# Side-chain substitutions in a nanobody directed at ribosomal protein bS16

The site considered here, on small ribosomal subunit protein bS16 from a Candidatus Acetothermia bacterium, is a largely helical surface that mixes charged and nonpolar side chains. A binder must cover the nonpolar groups without leaving nearby charges stripped of water and unpaired. All structures and effects described below are computed predictions, plausible but untested by experiment.

Target sequence: MAAKIRLKKVGRKGQASYRVVVLDGRKPRDAKVVDDLGFYDPKTDPATYEVKNDAALKWLMDGAKATSAVRDILSRAGVMAAWDAAKREQVASKGK

Starting nanobody (VHH): EVQLVESGGGLVQAGGSLRLSCVASGIISDDNVLAWYRQPPGNERDWVATIYRKVTIYADSVKGRFTVSRDNAKNTLYLQMNSLEPEDTATYYCWDYDRRIWGQGTLVTVSS

Backbone model:
């Protein structure tokens, strides 16, 4: 089963911030975190992004599934664009 | 025990270029995730660029000016830095994500 990359809410109501975490895709939503990719705080201006982009790229290239919220965050560093380009190159070179 | 050794740092005027090298004492391959980070004086270590297989990604602040590459036959990671600005002044570190090891760093100083 593919791992999942999602946000884990931290902090209090009205002061929400998030960790970007990788979970085993075979376990319940509250299951063991297998990697912690960093921190996202939407309350700051501009929003704070402290994400380990090298780790995120590896997880995505290795088949992890990111939620839409995580994809938005990773798009800021070009991770999603680079991953998408790599997929297109792979498909074009292989044919069937 | 694998070690990473950076080199190529130095003093350069704004607008100039430098090429940094990071030589690994062990084998690197396309399956390794390798990255450059930098630590400006008095600040935290910031991500600069990553290479995994044929994919490269860059921090917005260096995009279009810096190019990361590797030569697996020489166990070496490179960072070509063009159009340098004083804000690029930092100690540059290579990072092997898979082995969780840092190099010792090479200082780059960009004068205006």
């Amino acid at each position: 089963m593919a791992a999942k990359i999602r946000l884990k809410k931290v902090g209090r109501k009205g002061q929400a911030s998030y960790r970007v975490v990788v979970l085993d895709g075979r376990k319940p939503r509250d299951a063991k975190v297998v990697d912690d990719l960093g921190f996202y705080d939407p309350k700051t201006d501009p929003a704070t992004y402290e994400v380990k982009n090298d780790a995120a790229l590896k997880w995505l290239m290795d088949g992890a599934k990111a939620t839409s919220a995580v994809r938005d965050i990773l798009s800021r560093a070009g991770v999603m664009a680079a991953w998408d380009a790599a997929k297109r190159e792979q498909v074009a070179s292989k044919g069937k | 025990e694998v070690q990473l050794v950076e080199s190529g740092g130095g003093l350069v005027q704004a607008g100039g270029s430098l090429r940094l090298s990071c030589v690994a004492s062990g084998i690197i391959s396309d399956d390794n995730v390798l990255a450059w980070y930098r630590q400006p004086p008095g600040n935290e270590r910031d991500w600069v660029a990553t290479i995994y297989r044929k994919v490269t990604i860059y921090a917005d602040s260096v995009k279009g000016r810096f190019t990361v590459s590797r030569d697996n036959a020489k166990n070496t990671l490179y960072l070509q830095m063009n159009s340098l600005e004083p804000e690029d002044t930092a100690t540059y570190y290579c990072w092997d994500y898979d082995r969780r090891i840092w190099g010792q760093g090479t200082l780059v100083t960009v004068s205006s």

Residues are numbered sequentially along each chain, without an antibody numbering scheme. Substitutions always refer to the binder, and each mutant is compared with its parent, the best design up to that point.

In the starting complex, the target's Asp54 accepts hydrogen bonds from the binder's framework Tyr37 and CDR3 Trp95. The target's Lys58 pairs with Asp98 of CDR3, and its Asp62 with Arg53 of CDR2. Other CDR2 residues cover the target's Leu57, Met61, Val79 and Ala82.

## K54R and I57L

This CDR2 mutant ranks far lower than the starting design. In the parent, Lys54 has no persistent contact, while Ile57 rests on the target's Asn53, Leu57 and Val79. Both substitutions are conservative, yet the model finds no reliable pose, and the contacts do not explain why.

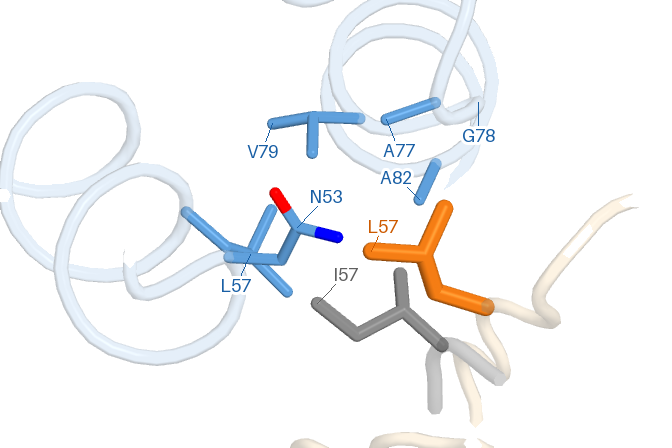
I57L near the target's Asn53, Leu57 and Val79, with the old side chain gray, the new one orange and target residues blue. These views use one predicted model apiece and draw its polar contacts as dashes; the text counts only contacts that most of the models share.

## Y52Q and Y58W

The predicted effect of this CDR2 pair is strongly negative, and the binder's placement becomes uncertain. The parent's Tyr52 lies against the target's Lys58 and Met61 and hydrogen-bonds to Asp62. Glutamine offers less nonpolar surface, which may matter, although tryptophan also adds bulk where the binder's Tyr58 only grazes the target's Ala77.

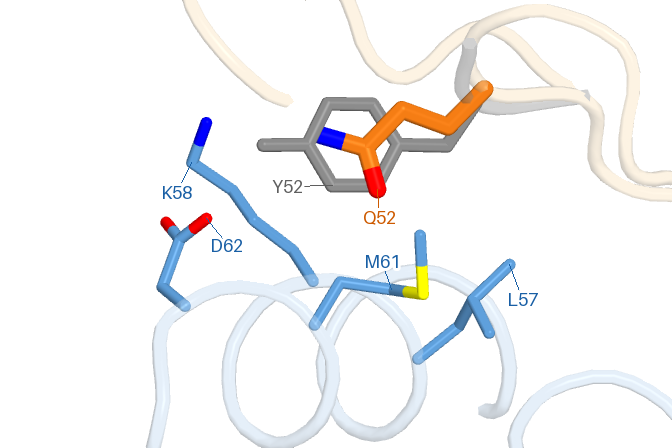
Y52Q laid onto the parent's pose, with the target's Lys58, Met61 and Asp62.

## T50I and V55A

Together, these CDR2 substitutions are predicted to be beneficial. Thr50 touches the target's Asp54, whereas the larger Ile50 also reaches Asn53. The binder's Ala55 keeps valine's contacts with the target's Leu57, Met61 and Ala82. A better fit may offset the loss of Tyr37's hydrogen bond to the target, but neither substitution can be credited alone. Both pass into the new parent.

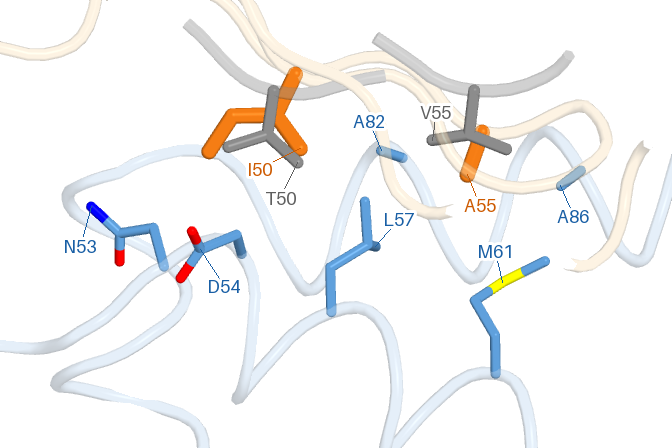
T50I and V55A with the target's Asn53, Asp54, Leu57, Met61 and Ala82.

## V33W and I57L

This mutant markedly underperforms in silico and yields no dependable pose. In the parent, Val33 of CDR1 sits against the target's Asp54 and Lys58, and Ile57 touches its Val79. An indole may be too large at position 33, though a contribution from I57L cannot be excluded.

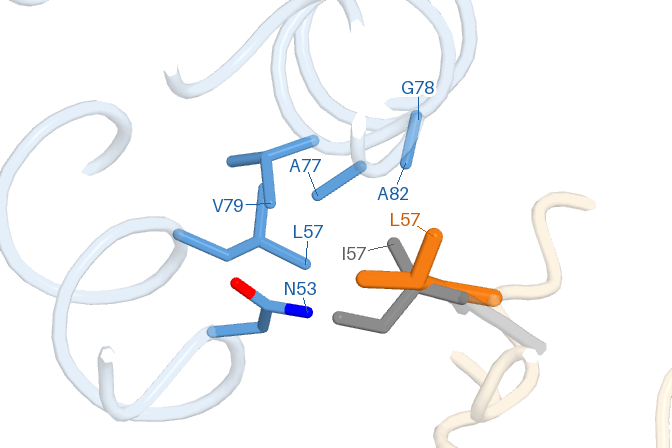
I57L beside the target's Asn53, Gly78, Val79 and Ala82.

## I50D and Y52E

Introducing these acids is predicted to be highly deleterious, leaving the complex unresolved. The parent's Ile50 contacts the target's Asp54, and Tyr52 donates a hydrogen bond to its Asp62. Each substitution therefore sets a carboxylate near another, probably causing repulsion while also removing nonpolar packing.

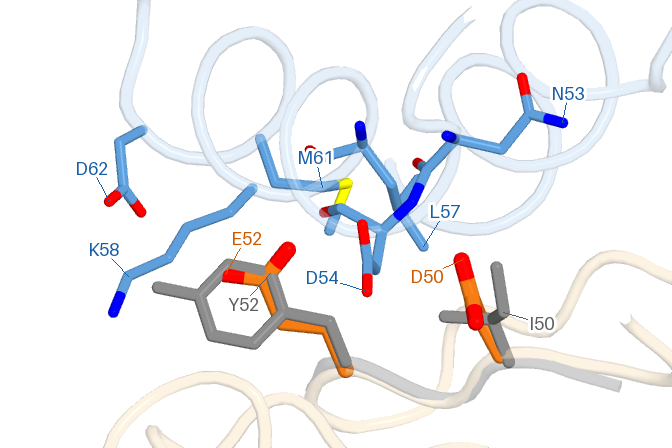
I50D and Y52E laid onto the parent's pose, with the target's Asp54, Met61 and Asp62.

## R53K and D98N

The mutant ranks far lower and binds in a different modelled pose. The parent's Arg53 and Asp98 form salt bridges with the target's Asp62 and Lys58, respectively. Lys53 instead lies against the target's Glu89, and the uncharged Asn98 merely brushes its Asp54. These ion pairs may jointly help to orient the binder.

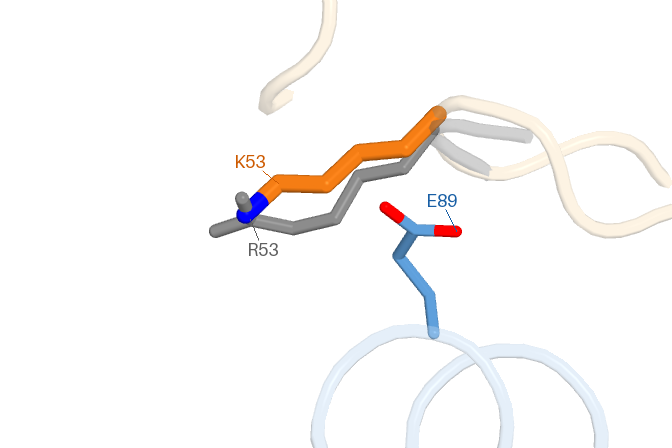
R53K and the target's Glu89, with the parent laid onto the new pose.

## A55Y and Y97G

These substitutions are predicted to destabilize the complex severely, and no clear pose emerges. The binder's Ala55 fits against the target's Leu57, Met61 and Ala82, where tyrosine may lack room. In CDR3, glycine removes the ring that covers the target's Asp54 and Ala55, and probably loosens the loop.

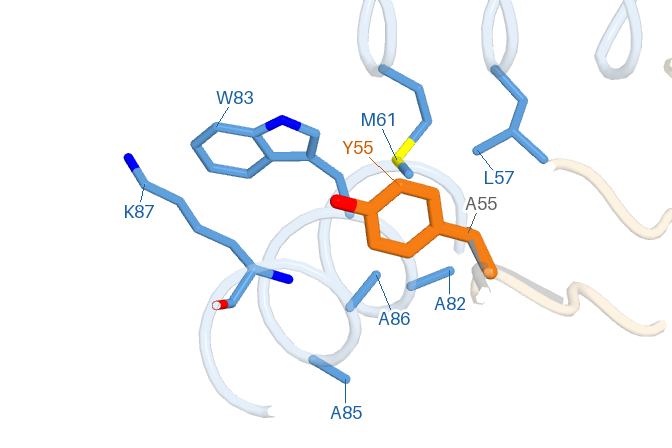
A55Y laid onto the parent's pose, with the target's Leu57, Met61 and Ala82.

## I57Y and Y97E

The predicted effect is strongly negative, with no credible binding mode. Tyrosine is much bulkier than the isoleucine that touches the target's Val79, and Glu97 puts negative charge where the parent's ring meets the target's Asp54. Crowding, repulsion or both could be responsible.

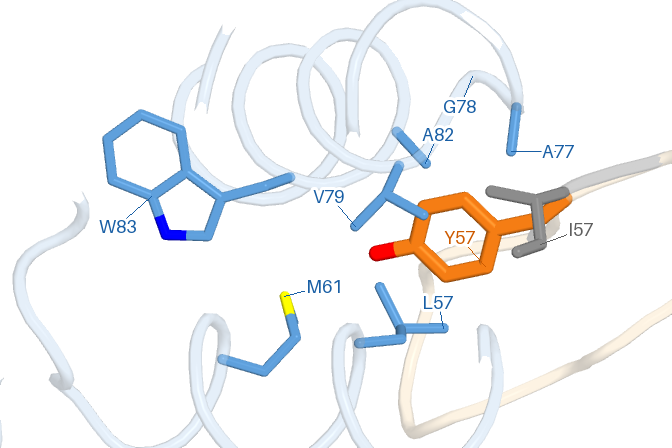
I57Y laid onto the parent's pose, with the target's Gly78, Val79 and Ala82.

## V33L and Y52I

This mutant outperforms the parent in silico. Leu33 keeps valine's contacts with the target's Asp54 and Lys58 and extends to Leu57, which is also the sole partner of Ile52. The target's Asp62 loses its bonds to binder positions 52 and 53. However, the binder's Asp31 backbone now hydrogen-bonds to the target's Lys58, and Tyr37 regains Asp54. These gains apparently outweigh the losses, and both substitutions are carried forward.

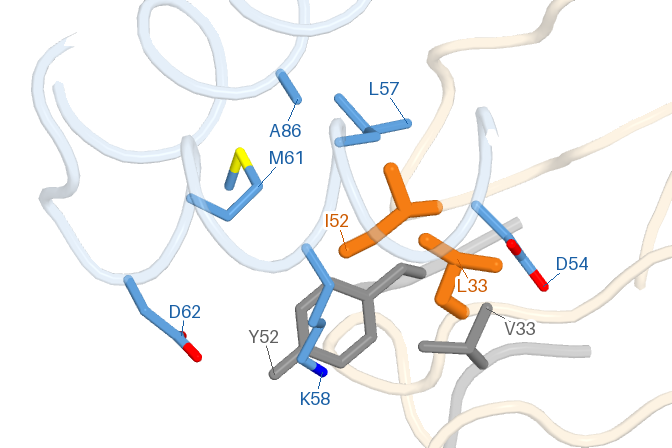
V33L and Y52I with the target's Asp54, Leu57, Lys58, Met61 and Asp62.

## L33V, K54R and I57L

The combination ranks lower. Val33 no longer reaches the target's Leu57, while Arg54 reproduces lysine's packing and backbone hydrogen bond with the target's Glu89. At binder position 57, leucine keeps the target's Gly78 but trades Val79 and Ala82 for Asn53. Reduced nonpolar contact is a plausible cause.

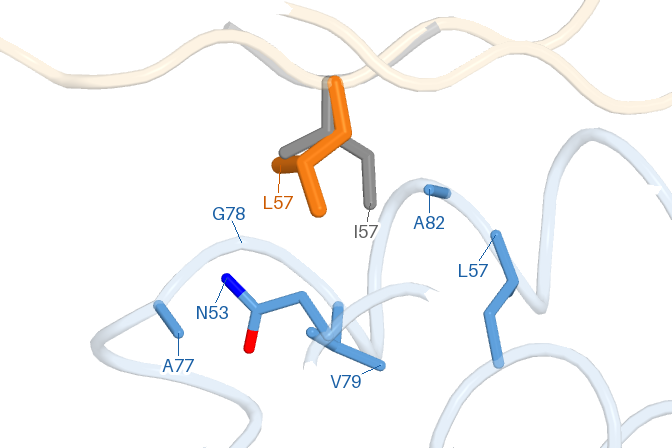
I57L with the target's Asn53, Gly78, Val79 and Ala82.

## D31N, I52Y and Y97R

These substitutions are predicted to be deleterious, despite new polar contacts. Arg97 forms salt bridges with the target's Asp35 and Asp54, and Tyr52 and Arg53 again engage its Asp62. Against this, position 97 stops packing on the target's Lys58, Asn31 loses the backbone hydrogen bond to that lysine, and Tyr37 releases Asp54. The added ion pairs may not repay those losses and the cost of desolvation.

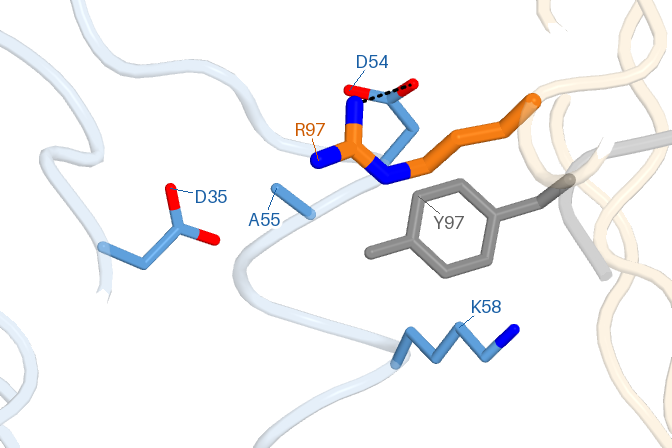
Y97R with the target's Asp35, Asp54, Ala55 and Lys58.

## L33D, I52V and R53L

This mutant falls far below the parent in rank, and its pose is undetermined. Asp33 places an acid near the target's Asp54, and Val52 shortens a side chain that reaches the target's Leu57. Leu53 removes a positive charge lying against the target's Ala86, Glu89 and Gln90. Any of these could contribute.

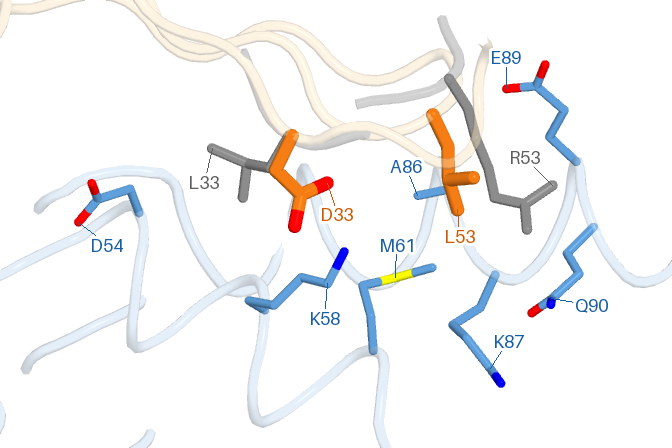
L33D and R53L laid onto the parent's pose, with the target's Asp54, Lys58, Ala86, Glu89 and Gln90.

## L33F and I50E

A large destabilization of the complex is predicted, and the model cannot place the binder reliably. The parent's Leu33 and Ile50 both contact the target's Asp54. A rigid ring may crowd this spot and glutamate may repel the aspartate, consistent with the earlier mutants carrying Trp33 or Asp50.

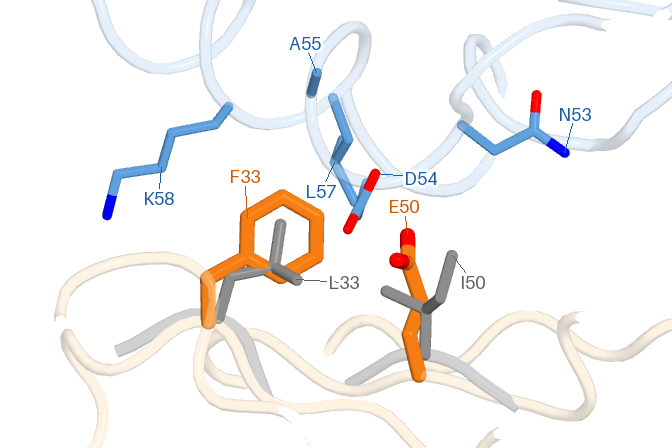
L33F and I50E laid onto the parent's pose, with the target's Asn53, Asp54, Leu57 and Lys58.

## I52Y, K54R and I57L

The predicted effect is positive, and this mutant becomes the parent. Tyr52 exchanges contact with the target's Leu57 for packing on Lys58 and Met61 and a hydrogen bond to Asp62, with which the binder's Arg53 pairs again. Arg54 lacks lysine's backbone hydrogen bond but lies along the target's Ala86, Glu89 and Gln90. The binder's Leu57 preserves isoleucine's contacts with the target's Gly78, Val79 and Ala82. All three substitutions appear in earlier, lower-ranking mutants, so their value seems to depend on the surrounding residues.

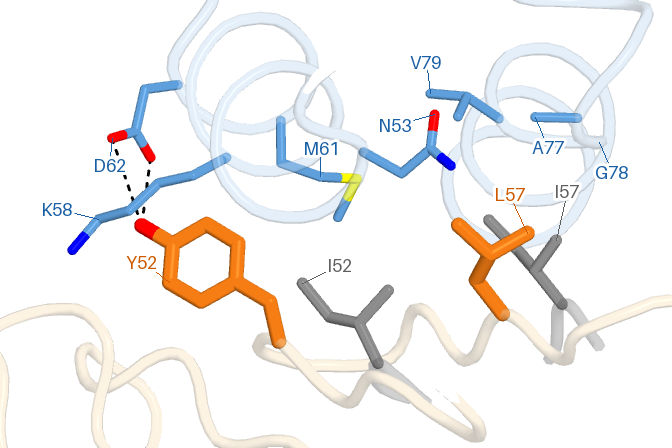
I52Y and I57L with the target's Lys58, Met61, Asp62, Gly78 and Val79.

## I50V, Y52I and T56Q

This CDR2 mutant underperforms by a wide margin in silico. Val50 loses the target's Asn53, and Ile52 packs against its Leu57 and Met61 but cannot hydrogen-bond to Asp62. Gln56, like threonine, hardly meets the target's Ala82. The Arg53 salt bridge and the Asp31 backbone hydrogen bond also disappear. The earlier, favorable mutant with Ile52 has that backbone bond, which may partly explain the contrast.

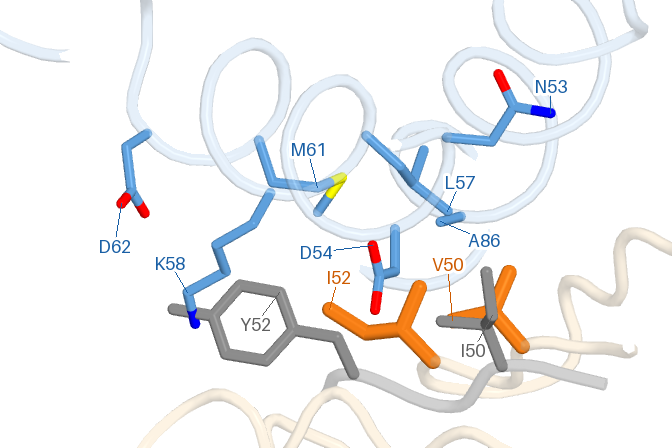
I50V and Y52I with the target's Asn53, Asp54, Leu57, Met61 and Asp62.

## I50V and L57I

The pair is predicted to be deleterious. Val50 again touches only the target's Asp54, while Ile57 keeps its Val79 but gives up Gly78 and Ala82 for Asn53. The binder's Asp31 also loses its backbone hydrogen bond. Small changes in aliphatic shape thus seem to alter how the whole binder sits.

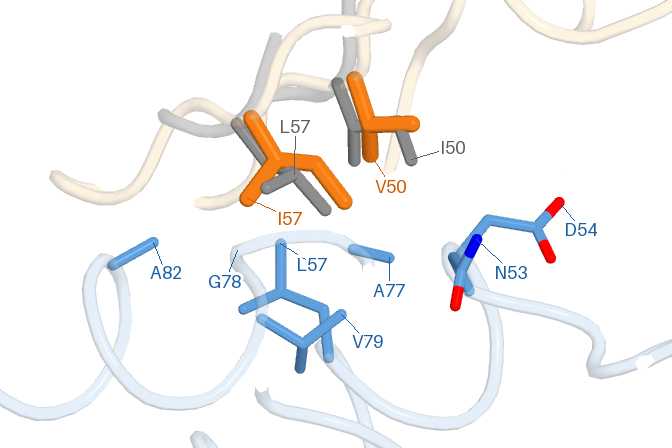
I50V and L57I with the target's Asn53, Asp54, Gly78, Val79 and Ala82.

## R53Y and L57R

The mutant ranks much lower and has no well-defined pose. Tyrosine cannot reproduce the salt bridge between Arg53 and the target's Asp62. Arg57 brings a charge to the nonpolar patch at the target's Gly78, Val79 and Ala82, where burial is probably costly.

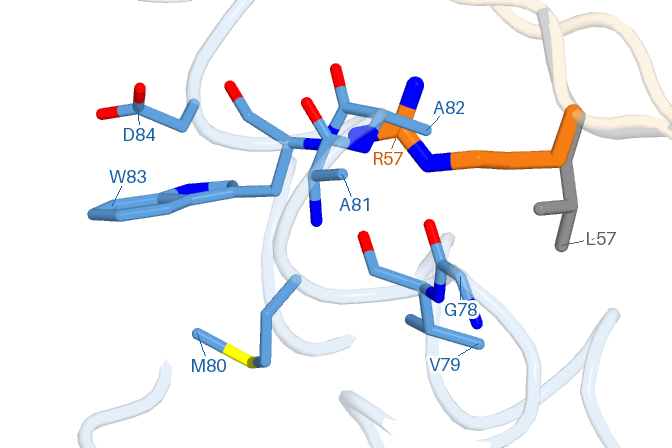
L57R laid onto the parent's pose, with the target's Gly78, Val79 and Ala82.

## L57M and Y97W

Here the predicted effect is strongly negative, and the pose changes. The parent's Tyr97 covers the target's Asp54, Ala55 and Lys58, whereas Trp97 spreads onto Gly78, Val79 and Ala82, the patch previously held by the binder's Leu57. Met57 moves to the target's Ala81, Asp84, Ala85 and Arg88. The larger ring may favor a competing arrangement that fits less well overall.

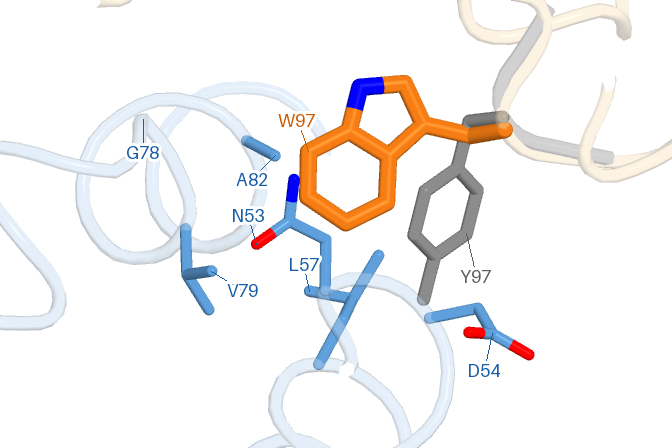
Y97W with the target's Asp54, Leu57, Val79 and Ala82, the parent being laid onto the new pose.

## L33F and W95F

These substitutions are predicted to destabilize the complex greatly, and no trustworthy pose remains. Phe95 lacks the indole NH with which tryptophan hydrogen-bonds to the target's Asp54. Phe33 may also crowd the surface that leucine covers at the target's Asp54 and Lys58, so the hydrogen bond's own contribution remains uncertain.

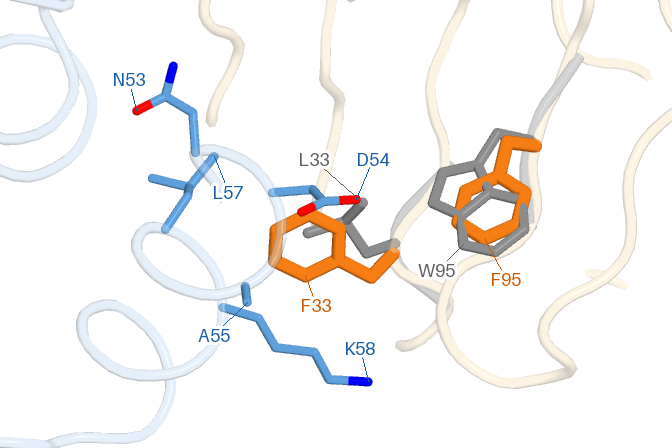
L33F and W95F laid onto the parent's pose, with the target's Asp54, Leu57 and Lys58.

## The resulting design and the demands of the site

The best design is the I52Y, K54R and I57L mutant, which differs from the start by V33L, T50I, K54R, V55A and I57L. It ranks far higher than the starting nanobody, and its interface is predicted with confidence.

Final sequence: EVQLVESGGGLVQAGGSLRLSCVASGIISDDNLLAWYRQPPGNERDWVAIIYRRATLYADSVKGRFTVSRDNAKNTLYLQMNSLEPEDTATYYCWDYDRRIWGQGTLVTVSS

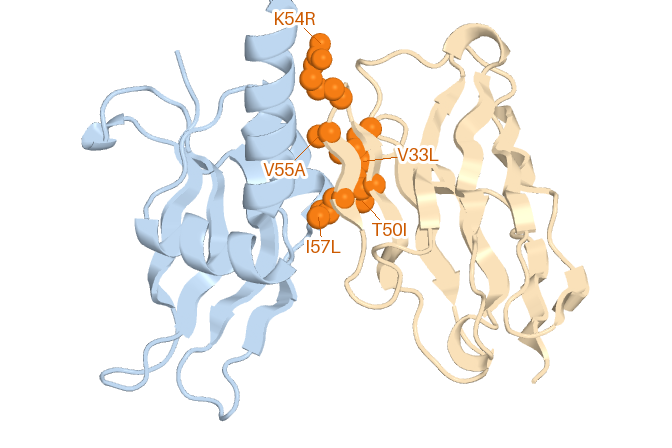
The final complex, with the target pale blue, the binder pale orange and side chains that differ from the start as orange spheres.

Because substitutions are always combined, preferences at single positions are inferences. Around the target's Asp54 and Lys58, the predictions favor medium-sized aliphatic side chains, Leu33 and Ile50, together with the ring of Tyr97. They also favor polar partners for both charges: hydrogen bonds from Tyr37 and Trp95 to the aspartate, and the Asp98 carboxylate and Asp31 backbone for the lysine.

In CDR2, the favored arrangement has Tyr52 and Arg53 engaging the target's Asp62, although isoleucine can serve at 52 in some backgrounds. A small residue at binder position 55 suits the target's Leu57 and Met61, and leucine at 57 suits its Gly78, Val79 and Ala82. Arg54 adds a long, basic side chain beside the target's Glu89.

The predictions argue against acids at binder positions 33, 50, 52 and 97, which face the target's aspartates. They likewise disfavor aromatic rings at 33, 55 and 57, a charge at 57, and giving up the salt bridges of Arg53 and Asp98 together.